# Reading the interface of a minibinder

The target is a pyridoxamine 5'-phosphate oxidase N-terminal domain-containing protein from a Patescibacteria bacterium.

Target sequence: MNLSKQQQDTILRASSKALATYSDIHGLNVVPVSTINMVNHHVVLCNYFMNKTHENIVHDHHVALACWSDGCGIQMKGTAQYHESGDLFEHMREGVARIHPERTLRGIIVITVDHIFDISLPNGV

Starting binder: GLDMSLLSEKERKRIVKLLKKAKKSGSKEAMAAALAAAAPFLQSKDPEAFKGKEYSFDEILSDVES

All structures here are computed, so every binding effect is a prediction rather than a measurement.

## The helix edges and the loop

Problem: Binder E11 rests on target V125, while binder R14 grazes target P122 and binder E29 grazes target Y22 and K77. Is E11->A + R14->I + E29->W predicted to be affinity-enhancing, affinity-reducing or neutral?

Solution: Strongly affinity-reducing, in the prediction. No reliable bound structure emerges, and this trial cannot separate the three mutations.

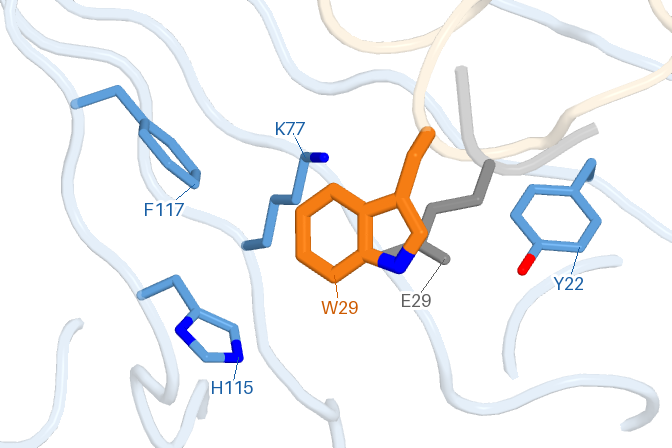
E29->W, overlaid on the earlier pose, near target Y22, K77, H115 and F117, with the old side chain gray, the new one orange and target residues blue. Throughout, dashed lines are the polar contacts of just the one model drawn; the text goes by what most predictions agree on, which may be fewer bonds.

Problem: In the binder's loop, E54 lies against target V31, M50 and K52, and hydrogen-bonds to the target's N51–T53 backbone and T53 side chain. Would E54->D bind any differently?

Solution: Yes, it is predicted to bind far more weakly, with no dependable placement. Aspartate keeps the charge but probably falls short of those hydrogen-bond partners.

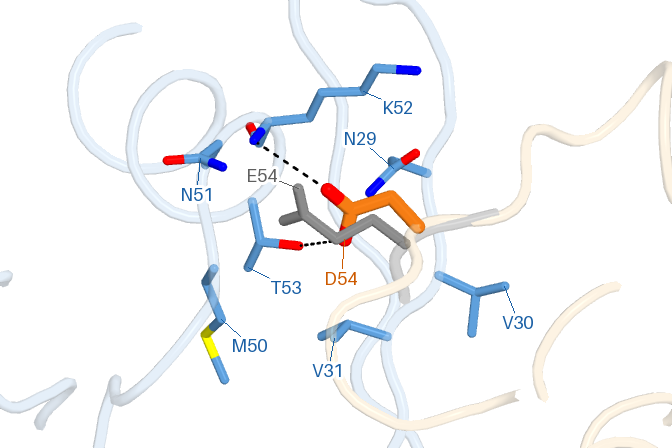
E54->D beside target V31 and M50–T53.

## Helix 2 and its neighbors

Problem: Binder E29, on helix 2, only brushes target Y22 and K77. How would you rate E29->T: helps, hurts or neutral?

Solution: It hurts predicted binding badly, leaving the complex uncertain. Such light contacts do not explain this; perhaps beta-branched threonine unsettles the helix.

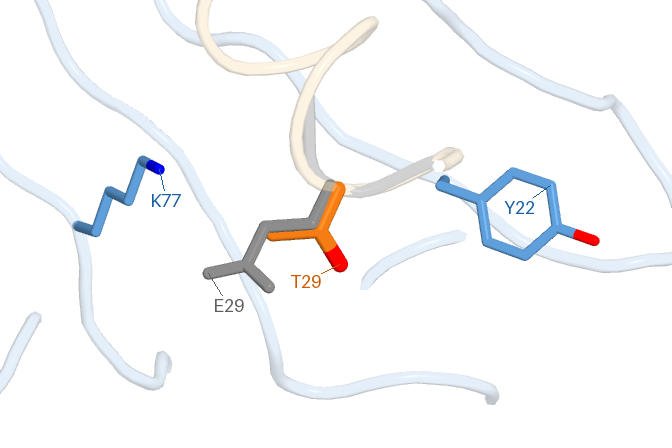
E29->T beside target Y22 and K77.

Problem: Farther along helix 2, Q43 skims target S16, K17 and P32. What happens to binding with Q43->I?

Solution: It is predicted to improve greatly, and this variant becomes the current lead. Isoleucine settles against target P32, suggesting that this spot prefers a nonpolar partner, although binder A39 and F41 lose their packing on target V30 and W68, respectively.

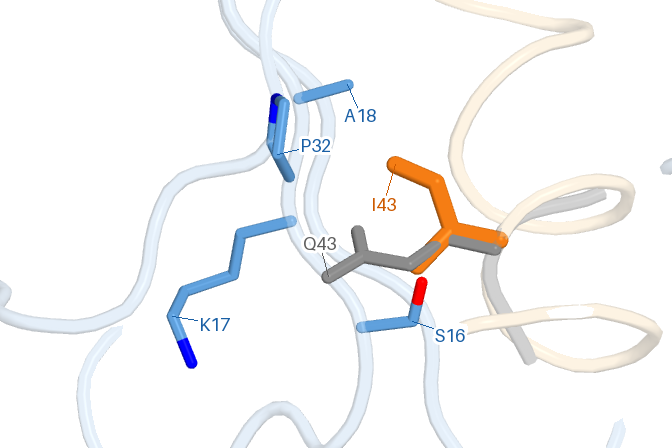
Q43->I beside target S16, K17, A18 and P32.

Problem: In the middle of helix 2, L35 leans on target V30. Might L35->I bind more poorly than the current lead?

Solution: Yes, much poorer binding is expected. Isoleucine still meets V30, so the contacts offer no explanation. Branching next to the backbone may suit this helical position less well.

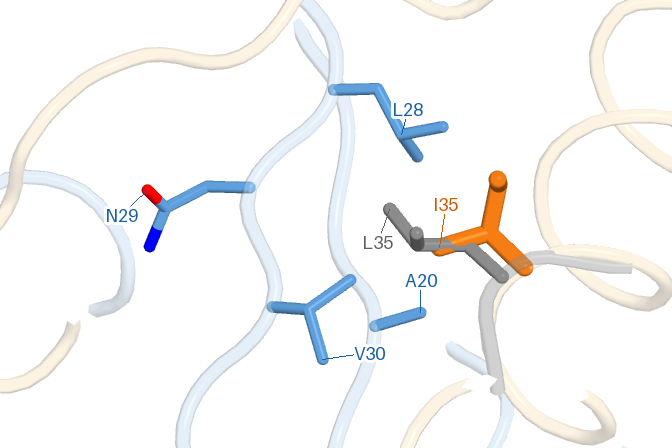
L35->I beside target A20 and L28–V30.

Problem: M31 on helix 2 touches target L28. In the binder's loop, F50 covers target P32 and E54 hydrogen-bonds to target N29 and N51–T53. How would you classify the effect of M31->S + F50->T + E54->D on affinity?

Solution: Sharply reducing, as modeled, with no trustworthy pose. E54->D was damaging alone and may suffice, though shrinking two hydrophobic side chains could contribute.

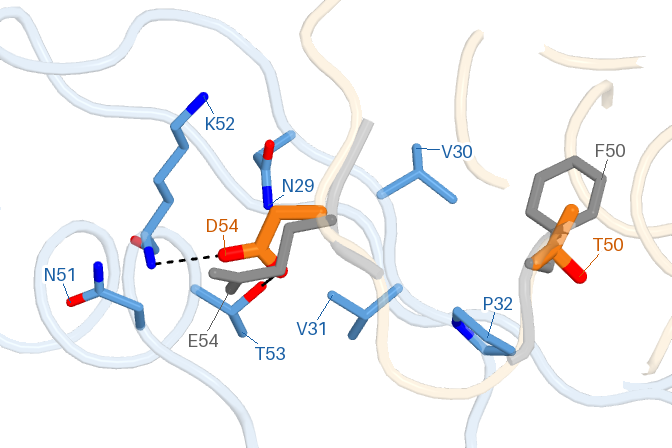
E54->D and F50->T beside target N29–P32 and N51–T53.

Problem: Return to binder L35, against target V30. Would L35->A change binding?

Solution: Yes, it should be far weaker in the prediction. Alanine only grazes target L28 and V30. Binder R14, M31 and P40 also lose contacts, despite gains at binder E11 and E29. Together with the isoleucine trial, this suggests that both leucine's reach and its shape matter.

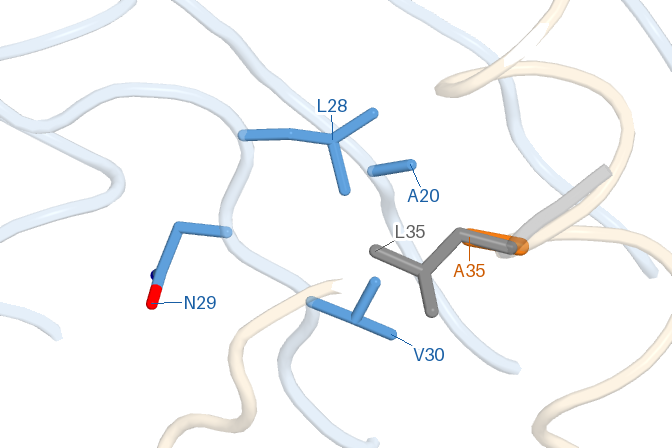
L35->A beside target A20 and L28–V30.

Problem: A37, on helix 2, lightly touches target A66, Q75, I119 and L121. Does A37->G help, hurt or make no difference?

Solution: It hurts predicted binding. Glycine no longer reaches L121, though binder F41 regains target W68. Its flexibility probably makes the helix less stable.

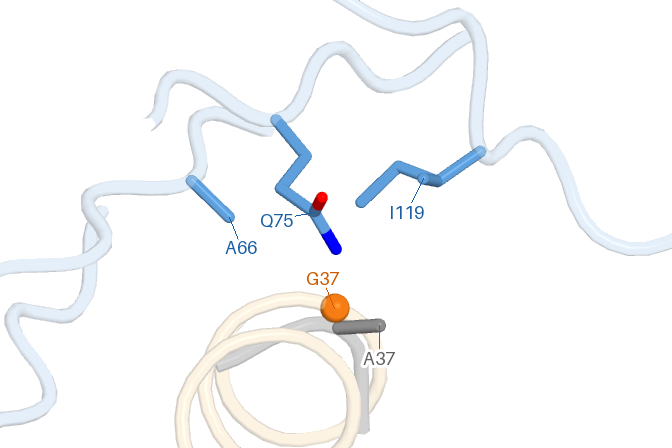
A37->G beside target A66, Q75 and I119.

Problem: A33, on helix 2, makes a backbone hydrogen bond to target Q75. What happens if we go with A33->S?

Solution: Modeled binding gets much weaker. The bond survives, binder E29 gains a salt bridge to target K77, and binder F41 meets target W68, so the contacts do not account for the loss. A hydroxyl may be costly to bury here.

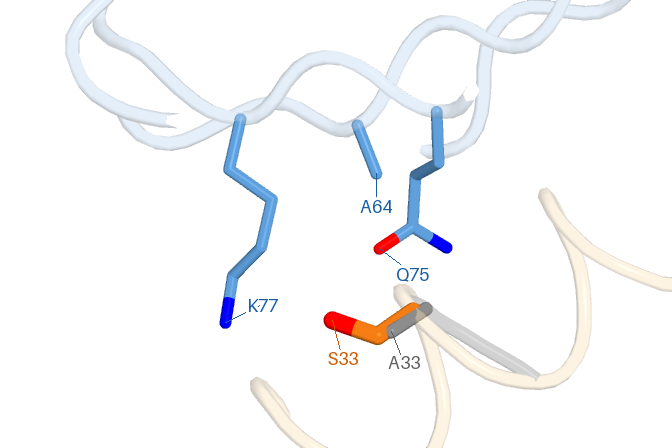
A33->S beside target A64, Q75 and K77.

Problem: Binder L35 and A36 sit against target V30 and A64, respectively, while binder E54 holds target N51–T53. Might L35->A + A36->H + E54->D bind more poorly?

Solution: Yes, far poorer binding is expected, and no convincing complex forms. L35->A and E54->D were each harmful alone, so histidine's own effect is unknown.

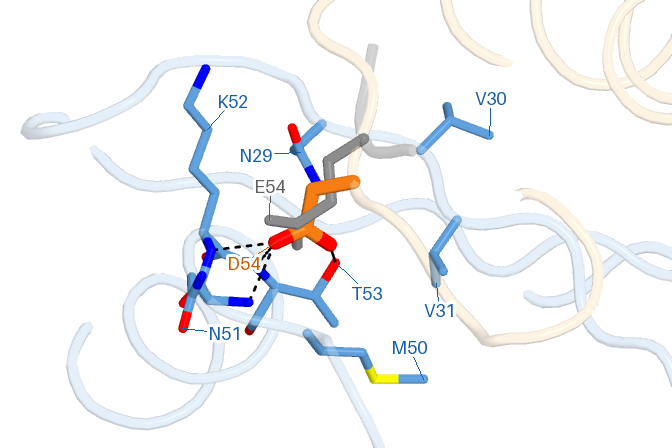
E54->D beside target N29–V31 and M50–T53.

Problem: Binder E29 still just brushes target Y22 and K77. Is E29->Q affinity-enhancing, affinity-reducing or neutral?

Solution: About neutral by prediction, so the current lead stays. Glutamine skims target Y22 and H62, and binder F41 picks up target W68. The negative charge seems dispensable, which points to shape as threonine's difficulty.

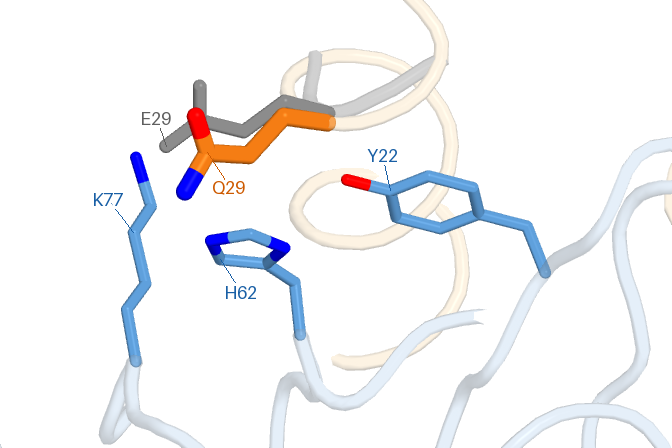
E29->Q beside target Y22, H62 and K77.

Problem: M31, on helix 2, rests on target L28. Would M31->F bind any differently?

Solution: Yes, much more weakly in the model, which cannot place the binder reliably. Both residues are hydrophobic, but a rigid ring may not fit where flexible methionine does.

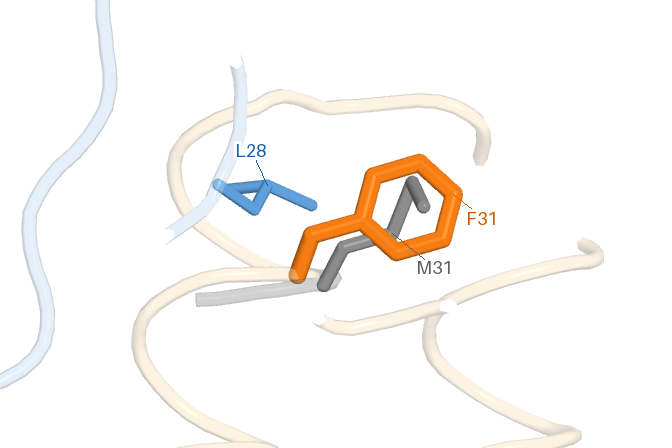
M31->F beside target L28.

Problem: Binder E29 grazes target Y22 and K77, and binder A37 grazes target A66, Q75, I119 and L121. The binder's loop residue Y55 pairs backbone to backbone with target V30. How would you rate E29->R + A37->Q + Y55->R?

Solution: It helps predicted binding, and all three mutations enter the current lead. R29 reaches target H62, Q37 lies against target I119, and R55 keeps the backbone bond. Binder L35, A39 and F41 gain packing, while binder F57 loses some. The longer helix side chains may bridge gaps, but no mutation can be credited alone.

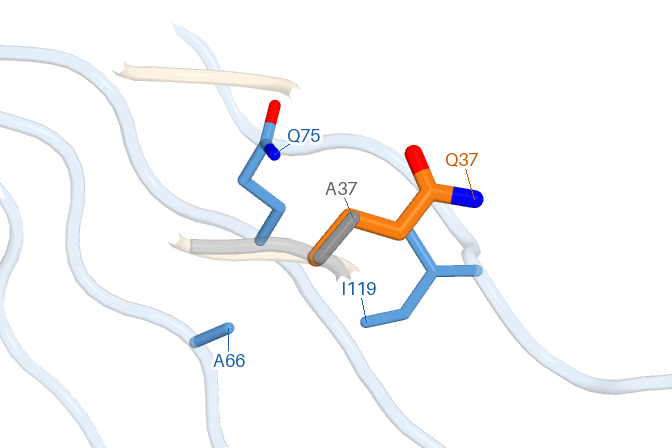
A37->Q beside target A66, Q75 and I119.

## The loop and the contact face of helix 2

Problem: Binder E54 nestles against target V31 and M50–K52, hydrogen-bonding to target N51–T53. How would you classify E54->M?

Solution: It is predicted to be strongly affinity-reducing, with no credible bound arrangement. Methionine has similar length but presumably cannot satisfy the backbone NH groups that a carboxylate can.

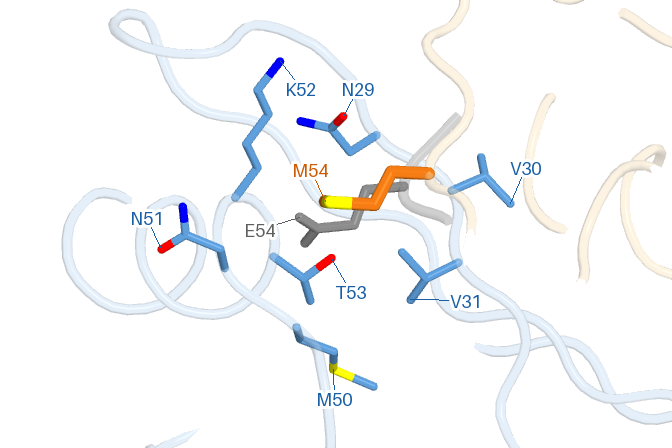
E54->M beside target V31 and M50–T53.

Problem: Take the same binder glutamate, bonded to target N51–T53. Would E54->A bind differently from the current lead?

Solution: Yes, weaker binding is predicted, though the drop is smaller than with methionine. Alanine touches target N29 and binder F57 regains packing on target L28, but glutamate's hydrogen bonds are gone. Leaving this site vacant may cost less than filling it badly.

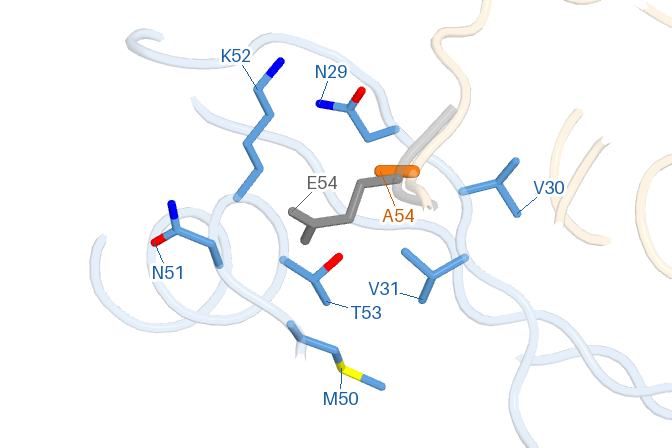
E54->A beside target N29–V31 and M50–T53.

Problem: P40, within helix 2, contacts target S16, A18, A66 and W68, with a backbone hydrogen bond to S16. What happens with P40->A?

Solution: Predicted binding improves, and the mutation joins the current lead. Alanine keeps only A66, but binder A33 now presses on target Q75 and K77. Binder R29 gains a salt bridge to target D114 as binder K28 loses its bridge to target D24. Removing proline may let the helix relax and seat better.

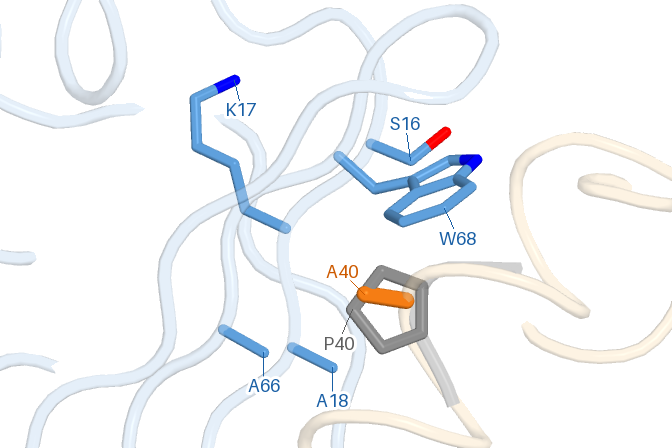
P40->A beside target S16–A18, A66 and W68.

Problem: Binder A33 sits against target Q75 and K77, binder A36 against target A64 and L65, and binder E54 bonds to target N51–T53. Might A33->Q + A36->N + E54->Q bind more poorly?

Solution: Yes, far poorer binding is expected, with no reliable placement. Larger residues may crowd the helix face, and an amide may replace the carboxylate poorly, but this trial isolates neither effect.

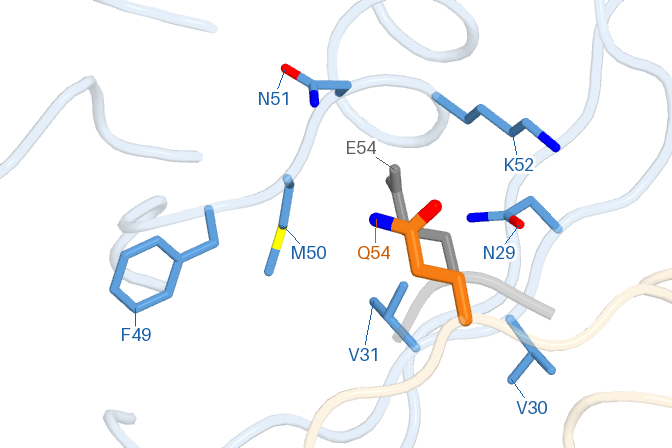
E54->Q beside target N29–V31 and F49–K52.

## The whole interface

The best design carries E29->R + A37->Q + P40->A + Q43->I + Y55->R and is predicted to bind far better than the starting binder, with a confidently modeled interface.

Final binder: GLDMSLLSEKERKRIVKLLKKAKKSGSKRAMAAALAQAAAFLISKDPEAFKGKERSFDEILSDVES

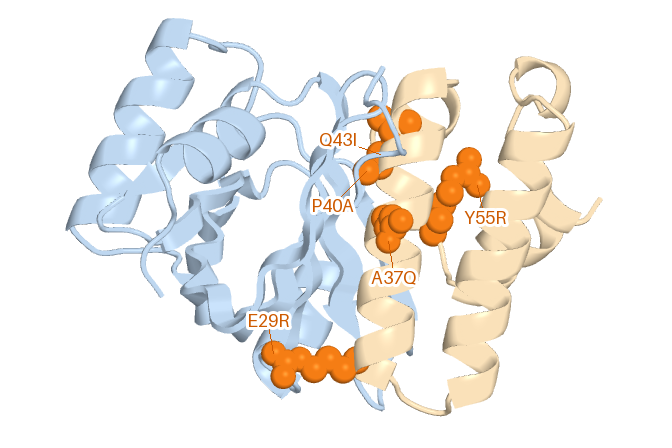
The final complex, with the target pale blue, the binder pale orange and side chains that differ from the start as orange spheres.

What does this target want? The predictions favor a closely seated binder helix, with alanine at 33, 36 and 40 facing target Q75, K77 and A64–A66. Alongside these, they favor particular hydrophobic shapes: methionine at 31 on target L28, leucine at 35 on target V30, and isoleucine at 43 on target P32. Arginine at 29 and 55 and glutamine at 37 are supported only as a set.

Beyond that helix, the predictions favor glutamate at binder position 54, apparently for the reach and hydrogen bonding it offers target N51–T53. Binder F50 covers target P32, and the backbone at binder positions 55 and 57 pairs with target V30 and L28.

In the binder helix, the predictions argue against threonine at 29, phenylalanine at 31, serine at 33, isoleucine or alanine at 35, glycine at 37 and proline at 40. In the loop, they disfavor every replacement tried for E54, even aspartate.